Side-chain swaps in an antibody against ribosomal protein bL21

The target is bL21, a protein of the bacterial large ribosomal subunit: MYAICNLKGHQVKVRPDETIKVQYRGDTKPGDIIVLDDILLLHNGKELKIGKPTVSAKVHAKVVEHGRDPKVIVFRKKKRTEYKKHKGHKQWFTLLHIEKIEAN

The starting binder is an antibody Fv: VH: EVQLVESGGDLVKPGGSLKLSCAASGFTFSNYAMSWVRQTPDKRLEWVATIKVHLFRTYYPDSVKGRFTISRDNAKNTLYLQMSSLKSEDSAMYYCARIENRLGFAFDYWGQGTLVTVSA VL: DIVMTQSPSSLTVTAGEKVTMSCTSSQSLYDEQLEKNFLTWYQQKPGQPPKVLIYWASNRASGVPDRFTGSGSGTDFTLTISSVQAEDLAVYYCQNYVDDKTTFGGGTKLELK

Structure prediction before any mutation:
């Protein structure tokens, strides 16, 4: 069983008992339950439901922790006449533990 | 009510070892990142270790890295600090502290501390 | 490591006076993604552990009186007490949080005449 969720324009595949990294949700505390209801696709183990635009389903996720990724080096074509040391962009994230996927 | 109670502080000789404990109650301990912070006799505050929730990742400043080990037992609601190769500059009041992300990752609750003295 | 420098190291004032103390960091504490400064002020009264006073550089923690104001951004931060009360006798510390590590300033001790 899995679902494809739309999270602020990013599609994320989720399965029960999985921990996923999502965009920062700093207003949440550890242990909070978040309901993801923008479900584009659901596979229940037997059939595939494709949303038009969404499937009637809910994903229950528990906030595990918040963190910041290591620096991400943005690669552009190196200029011949200057040394550029790109300051990496560290991205804040929230870890969610998928408690269950509920089909309606 | 959130409570953090440290124990295990003692007088030890240089090069010695000591294990500190922090008993947590009044909150879901397993949900929170936890730290040890020490206060030296001159009243300076120094962060010494953090353990996070996911994968129990740990972080240390260079001053204690390799000598101190933070750990946790979520079943017992207890935070630990194993200290080895102790030096006189490790003499301090050791506090257990909880990290709260909604307050800018500040230490929102502290224990009363346990005193460690390293002296010949 | 980020060096946090607080000044002055101590202040002696009369109750009701305005007090200003500073904290500077060796690098910017401003996070562009969160649009926040990772700067916390703590108050430590005698015989007690530190307590959060101001977080995100300017947000008062629950129960902190209006006379406490945090300001600044980037590398330079200020804590102001508009009218000092007797109960404000404490040491004040600033703290950063960057890359899962933290350092504190050396503290500013506030004493009353």
């Amino acid at each position: 069983m899995y679902a494809i969720c739309n999270l602020k324009g990013h599609q994320v595949k989720v399965r029960p008992d999985e921990t996923i990294k999502v965009q920062y949700r700093g207003d949440t505390k550890p242990g909070d339950i978040i309901v993801l209801d923008d479900i584009l696709l659901l596979h229940n183990g037997k059939e595939l439901k494709i949303g038009k635009p969404t499937v009637s389903a809910k994903v229950h996720a528990k906030v595990v922790e918040h963190g910041r990724d290591p620096k991400v080096i943005v690669f552009r074509k190196k200029k011949r006449t200057e040394y550029k040391k790109h300051k990496g962009h560290k991205q804040w994230f929230t870890l969610l533990h998928i408690e269950k996927i509920e089909a309606n | 009510e959130v409570q953090l109670v440290e124990s295990g502080g003692d007088l030890v000789k240089p090069g010695g070892s000591l294990k500190l404990s922090c008993a947590a109650s009044g909150f879901t301990f397993s949900n929170y990142a936890m730290s040890w912070v020490r206060q030296t006799p001159d009243k300076r505050l120094e962060w010494v270790a953090t353990i996070k929730v996911h994968l129990f990742r740990t972080y240390y400043p260079d001053s204690v890295k390799g000598r101190f080990t933070i750990s946790r037992d979520n079943a017992k609601n207890t935070l630990y600090l194993q200290m080895s190769s102790l030096k006189s500059e490790d003499s301090a009041m050791y506090y257990c502290a909880r990290i709260e992300n909604r307050l800018g990752f500040a230490f929102d609750y502290w224990g009363q501390g346990t005193l460690v003295t390293v002296s010949a | 490591d980020i060096v946090m420098t607080q000044s002055p190291s101590s202040l002696t004032v009369t109750a009701g006076e305005k007090v200003t103390m500073s904290c500077t960091s060796s690098q910017s504490l401003y996070d562009e993604q969160l649009e926040k400064n990772f700067l916390t002020w703590y108050q430590q009264k005698p015989g007690q552990p530190p307590k959060v006073l101001i977080y995100w550089a300017s947000n008062r923690a629950s129960g902190v009186p209006d006379r406490f104001t945090g300001s600044g951004s980037g590398t330079d931060f200020t804590l102001t007490i508009s009218s000092v009360q007797a109960e404000d006798l404490a040491v004040y510390y600033c703290q950063n949080y960057v890359d899962d590590k933290t350092t504190f300033g050396g503290g500013t001790k506030l004493e009353l005449k």

Numbering is sequential along each chain. Binder residues are marked heavy or light, and all others belong to the target. Every structure and binding effect here is computed, not measured.

The site spans strands and loops. The heavy chain meets the loop from Gly26 to Pro30 and the strand bearing Glu65 and His66, while the light chain faces basic Arg68 and Lys90. Both chains touch Trp92. Each mutant is made from, and compared with, the incumbent, the best design so far.

The first mutant has proline in place of heavy Lys52, leucine in place of both light Asp31 and light Tyr97, and glutamate in place of light Asp99. It should bind about as avidly as the starting design, which remains the incumbent. The salt bridges to Arg68 and Lys90 disappear, but the backbones of light Leu97 and Glu99 hydrogen-bond to Arg68, and light Leu31 rests against His89. Gains and losses may cancel.

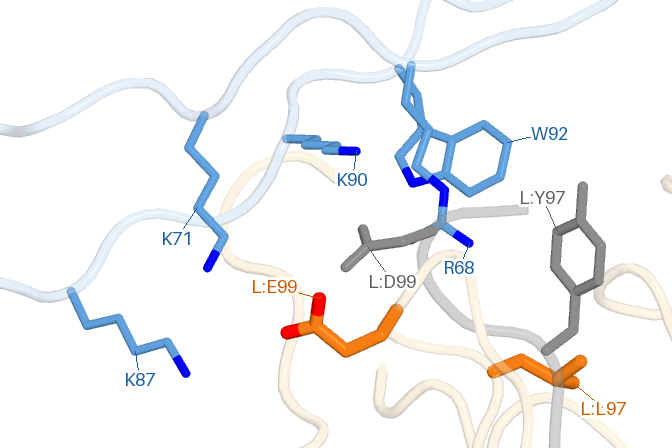
Light Glu99 and Leu97 near Arg68, Lys90 and Trp92, with old side chains gray, new ones orange and target residues blue. Only one of the repeated predictions is pictured each time, with dashes for its possible hydrogen bonds; the description keeps to bonds found in a majority of the models.

With asparagine in place of light Asp31 and arginine in place of light Phe38, predicted binding deteriorates sharply. The old aspartate pairs with Arg68, and the phenylalanine lies against Trp92. The mutant cannot be placed reliably, but removing an acid and adding a base near Arg68 plausibly creates repulsion.

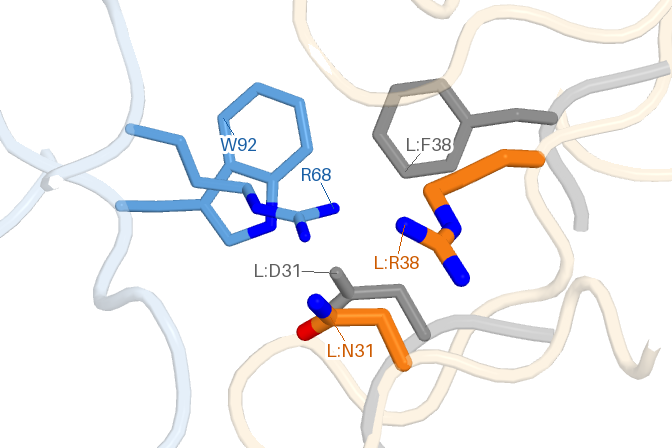
The swaps to light Asn31 and Arg38, with target Arg68 and Trp92.

Asparagine in place of heavy Phe105 and serine in place of light Asp31 lower the computed affinity. Both small polar replacements merely graze Trp92. The likely cost is the lost ring packing against His66 and Trp92, together with the aspartate's bonds to Arg68 and Trp92.

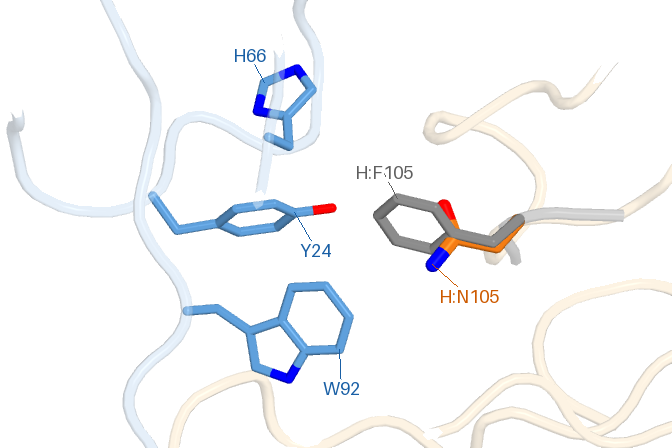
The swap to heavy Asn105, with target Tyr24, His66 and Trp92.

The binder with glutamine in place of heavy Arg102 and tyrosine in place of light Leu34 should bind far less avidly than the incumbent. The arginine lies along Asp27 to Lys29, and the leucine fits against Tyr24 and Trp92. Tyrosine may be too bulky there, though no dependable structure confirms this.

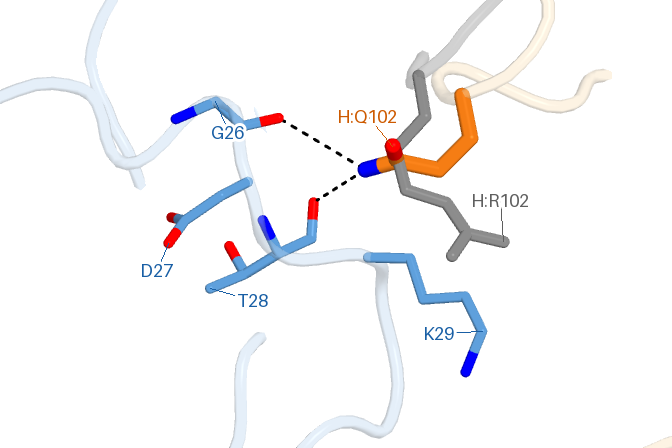
The swap to heavy Gln102, with the target loop from Gly26 to Lys29.

Another mutant puts isoleucine in place of heavy Asn31, and tyrosine, arginine and asparagine in place of light Asp31, Leu34 and Asp99, respectively. Modelled binding deteriorates greatly, and the pose is uncertain. Beyond altering the contact with Pro30, these swaps remove the acidic partners of Arg68 and Lys90 and bring positive charge to an aromatic patch, probably a poor match.

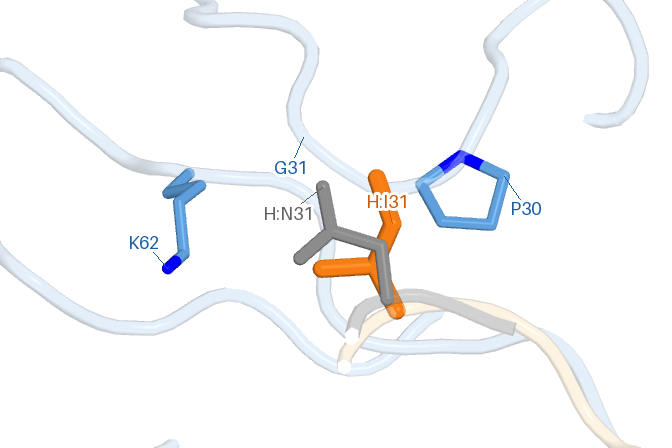
The swap to heavy Ile31, laid onto the incumbent's pose near target Pro30, Gly31 and Lys62.

In silico, alanine in place of heavy Phe105 with tyrosine in place of light Leu34 causes a steep decline in affinity. Both original residues touch Trp92. No trustworthy pose emerges, but shrinking one neighbour of that ring while enlarging another could spoil the fit.

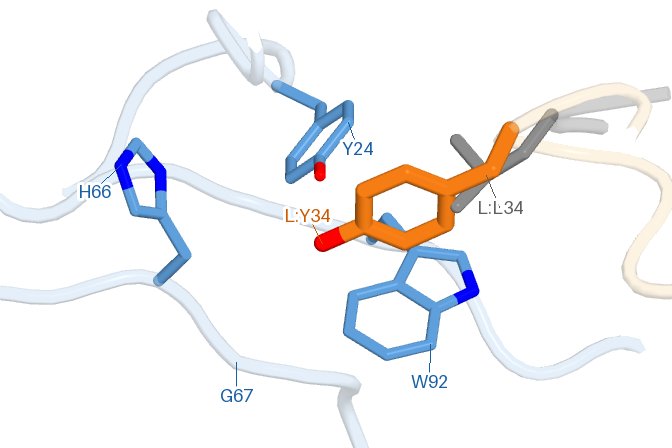
The swap to light Tyr34, laid onto the incumbent's pose near target Tyr24, His66 and Trp92.

With tyrosine in place of heavy His54 and proline in place of heavy Phe105, the antibody should bind much less avidly. The histidine contacts Thr19, Glu65 and Leu95. Proline removes the ring against His66 and Trp92 and may distort its own loop, but without a credible structure the blame cannot be divided.

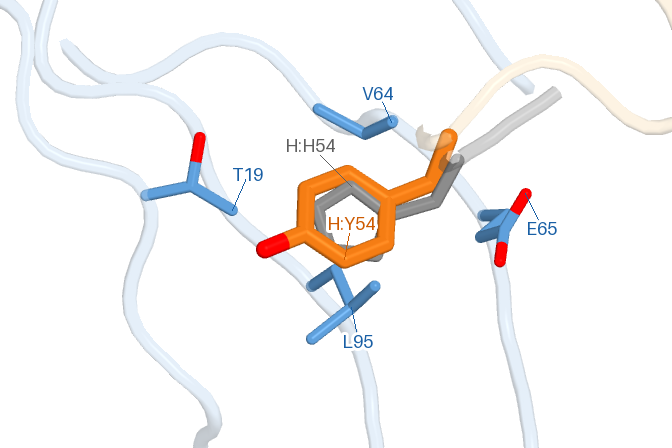
The swap to heavy Tyr54, with target Thr19, Val64, Glu65 and Leu95.

With isoleucine in place of heavy Val53 and glutamate in place of light Gln33, predicted binding improves, and this mutant becomes the incumbent. Isoleucine keeps the backbone hydrogen bond to Glu65 and, being a carbon larger, also presses against Pro30 and Glu65. Glutamate preserves glutamine's contacts with Gln91 and Trp92, and its charge may suit nearby Lys90. Either swap could account for the gain.

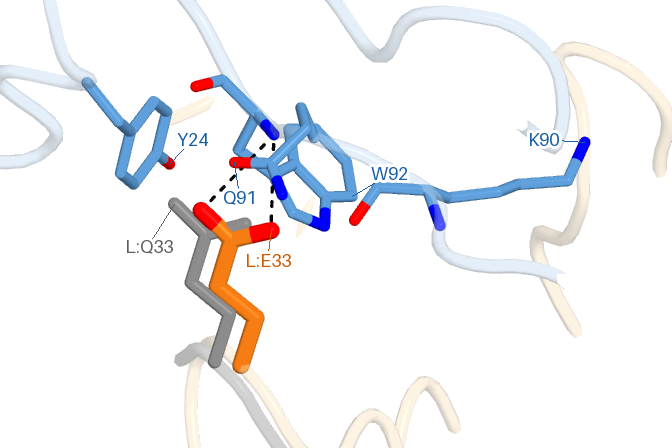
The swap to light Glu33, with target Lys90, Gln91 and Trp92.

Leucine in place of light Glu33 and tyrosine in place of light Leu34 send computed affinity far below the incumbent's. The binding geometry is unresolved. A leucine side chain cannot hydrogen-bond to the Trp92 backbone as glutamate does, and tyrosine may again crowd Tyr24 and Trp92.

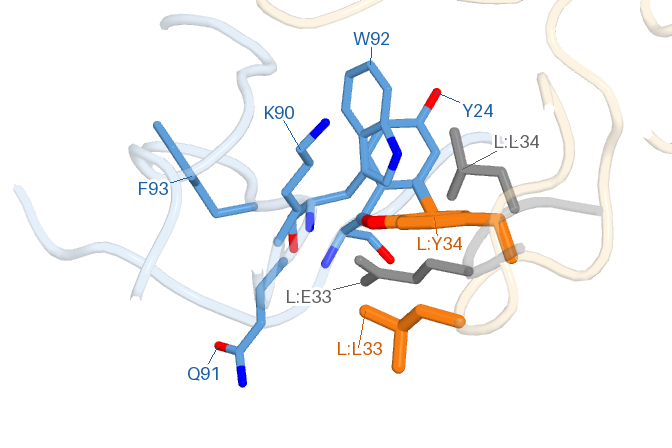
The swaps to light Leu33 and Tyr34, with target Tyr24, Gln91 and Trp92.

The binder with histidine in place of heavy Asn101 and leucine in place of heavy Phe105 should bind more avidly, and both swaps are kept. Asparagine's hydrogen bonds to His66 and the Thr28 backbone give way to a ring that hydrogen-bonds to Tyr24 and nestles among Tyr24, His66 and Trp92. Leucine makes no lasting contact, so the histidine may be making up for the phenylalanine lost from Trp92.

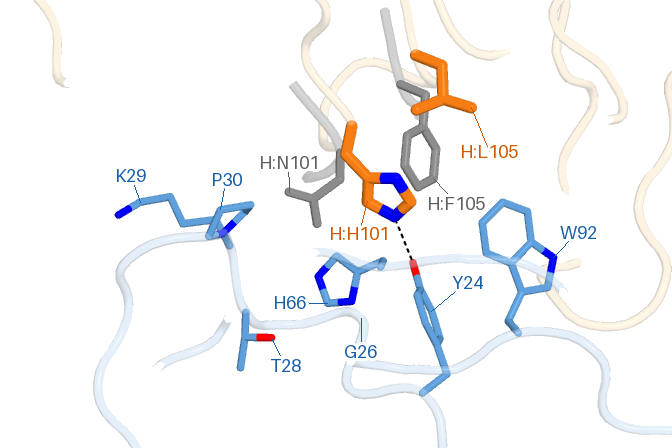
The swaps to heavy His101 and Leu105, with target Tyr24, His66 and Trp92.

With histidine in place of heavy Ile53 and methionine in place of light Glu33, binding is expected to deteriorate greatly. Histidine bonds to the Val64 backbone, but heavy positions 53 and 54 lose their backbone hydrogen bonds to Glu65. Methionine touches Trp92 without bonding to its backbone. Polar anchoring thus appears to suffer on both chains.

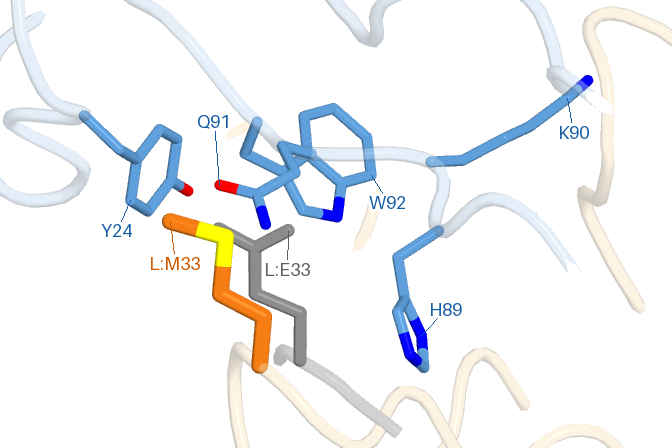
The swap to light Met33, with target Lys90, Gln91 and Trp92.

In silico, aspartate in place of heavy Asn31 and tyrosine in place of light Phe38 reduce affinity sharply. Yet the aspartate adds a salt bridge to Lys62, and the tyrosine adds hydrogen bonds to Arg68 and Trp92. Light Asp31 loses its packing against Trp92, but the contacts do not explain so large a fall.

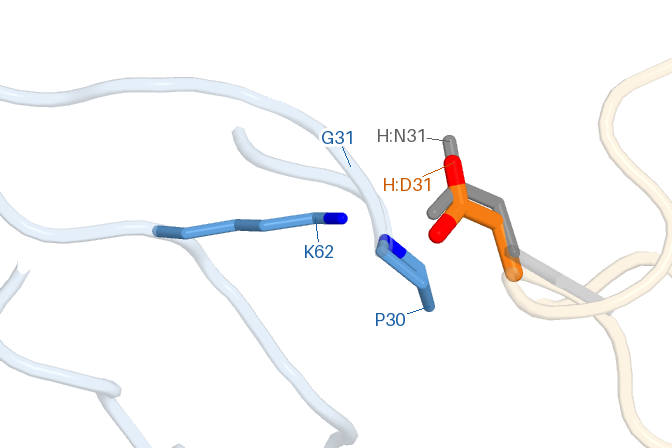
The swap to heavy Asp31, with target Pro30, Gly31 and Lys62.

The mutant with asparagine in place of light Asp31 and leucine in place of light Phe38 should bind far less avidly. The salt bridge to Arg68 is gone, as are the hydrogen bond and packing these positions offer Trp92. A neutral amide and a smaller hydrophobe make only glancing contacts, apparently too little to compensate.

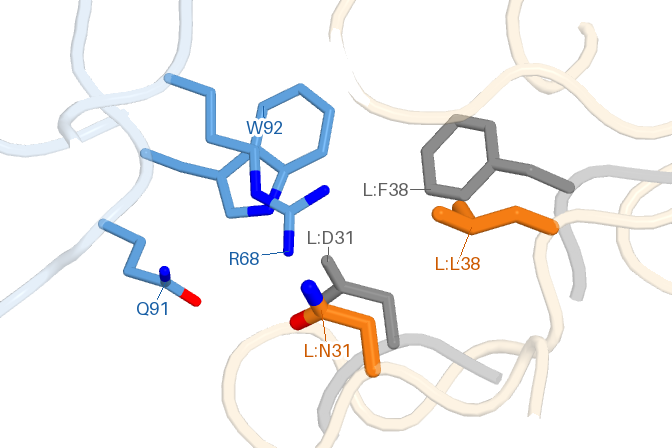
The swaps to light Asn31 and Leu38, with target Arg68, Gln91 and Trp92.

Next come arginine in place of heavy Lys52 and glycine in place of heavy Arg102, with heavy Val53 and light Gln33 restored. Predicted binding deteriorates. The new arginine forms a salt bridge with Glu65 and bonds to the His66 backbone, but glycine abandons Lys29 and valine falls short of Pro30. Those losses, perhaps with a looser loop, seem to outweigh the new bonds.

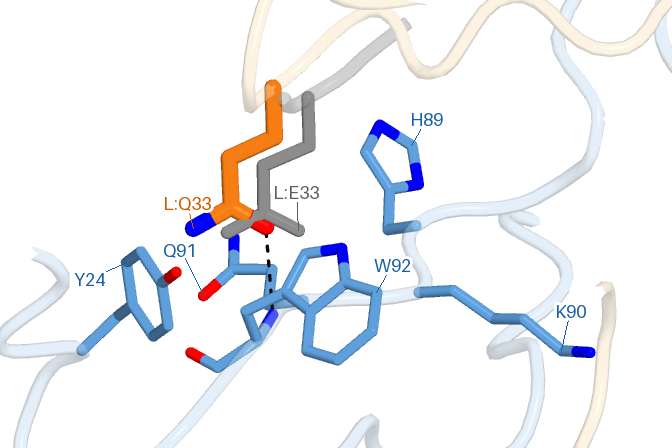
The return to light Gln33, with target Lys90, Gln91 and Trp92.

Heavy Val53 and light Gln33 return again, now with tyrosine in place of heavy His101 and threonine in place of light Asn59. Computed affinity declines steeply. Tyrosine touches His66 but misses Tyr24 and Trp92, and heavy Val53 loses the backbone bond to Glu65. A new salt bridge from heavy Lys52 to Glu65 apparently cannot offset this. Light position 59 has no stable contact either way.

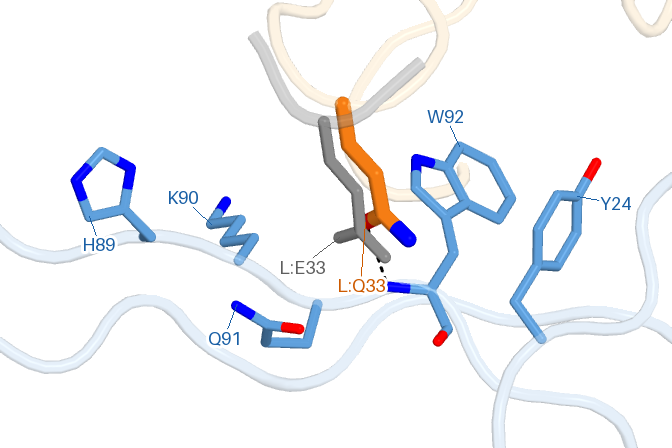
Glutamine in place of light Glu33, with target Tyr24, Gln91 and Trp92.

The binder with phenylalanine in place of heavy Leu105 and tyrosine in place of heavy His54, light Asp99 and light Thr102 should bind more avidly, and it becomes the incumbent. Heavy Tyr54 keeps the contacts with Glu65 and Leu95 and extends over Thr19 and Val64, while heavy Phe105 regains Trp92 and heavy His101 shifts to the Gly26 and Thr28 backbone. Where light Asp99 only brushes Arg68, tyrosine hydrogen-bonds to it and lies along Arg68, Pro70 and Lys71. Light Tyr102 makes no persistent contact. Broader packing probably helps, though no swap is isolated, and the earlier setback with heavy Tyr54 may reflect the accompanying proline.

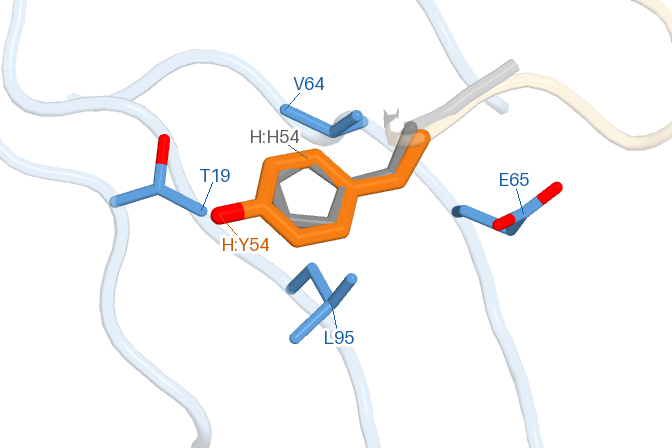
Tyrosine in place of heavy His54, with target Thr19, Val64, Glu65 and Leu95.

This mutant is the best overall, with a confidently modelled interface and far better predicted binding than the start. It carries heavy Ile53, Tyr54 and His101 and light Glu33, Tyr99 and Tyr102: VH: EVQLVESGGDLVKPGGSLKLSCAASGFTFSNYAMSWVRQTPDKRLEWVATIKIYLFRTYYPDSVKGRFTISRDNAKNTLYLQMSSLKSEDSAMYYCARIEHRLGFAFDYWGQGTLVTVSA VL: DIVMTQSPSSLTVTAGEKVTMSCTSSQSLYDEELEKNFLTWYQQKPGQPPKVLIYWASNRASGVPDRFTGSGSGTDFTLTISSVQAEDLAVYYCQNYVYDKYTFGGGTKLELK

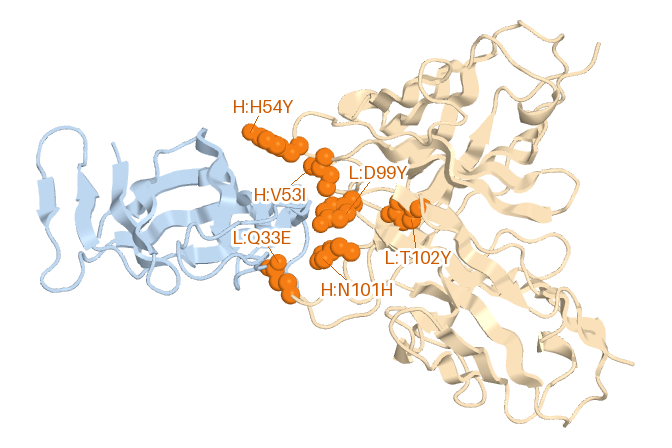
The final complex, with the target pale blue, the binder pale orange and side chains that differ from the start as orange spheres.

The predictions favor a close-fitting surround for Trp92, made of light Leu34, light Phe38 and heavy Phe105, with light Glu33 bonding to the target backbone and light Asp31 pairing with Arg68. Leucine is tolerated at heavy 105 or light 31 in mutants that gain contacts elsewhere. Around this core, they favor heavy Ile53 against Pro30, backbone bonds from heavy 53 and 54 to Glu65, a compact polar ring at heavy 101 beside His66, and broad tyrosine rings at heavy 54 and light 99.

They disfavor bulkier or charged residues at light 34, replacements for light Phe38, nonpolar side chains at light 33, and alanine, asparagine or proline at heavy 105, although each preference is inferred from combined swaps. An added salt bridge is no assurance of better predicted binding at this site.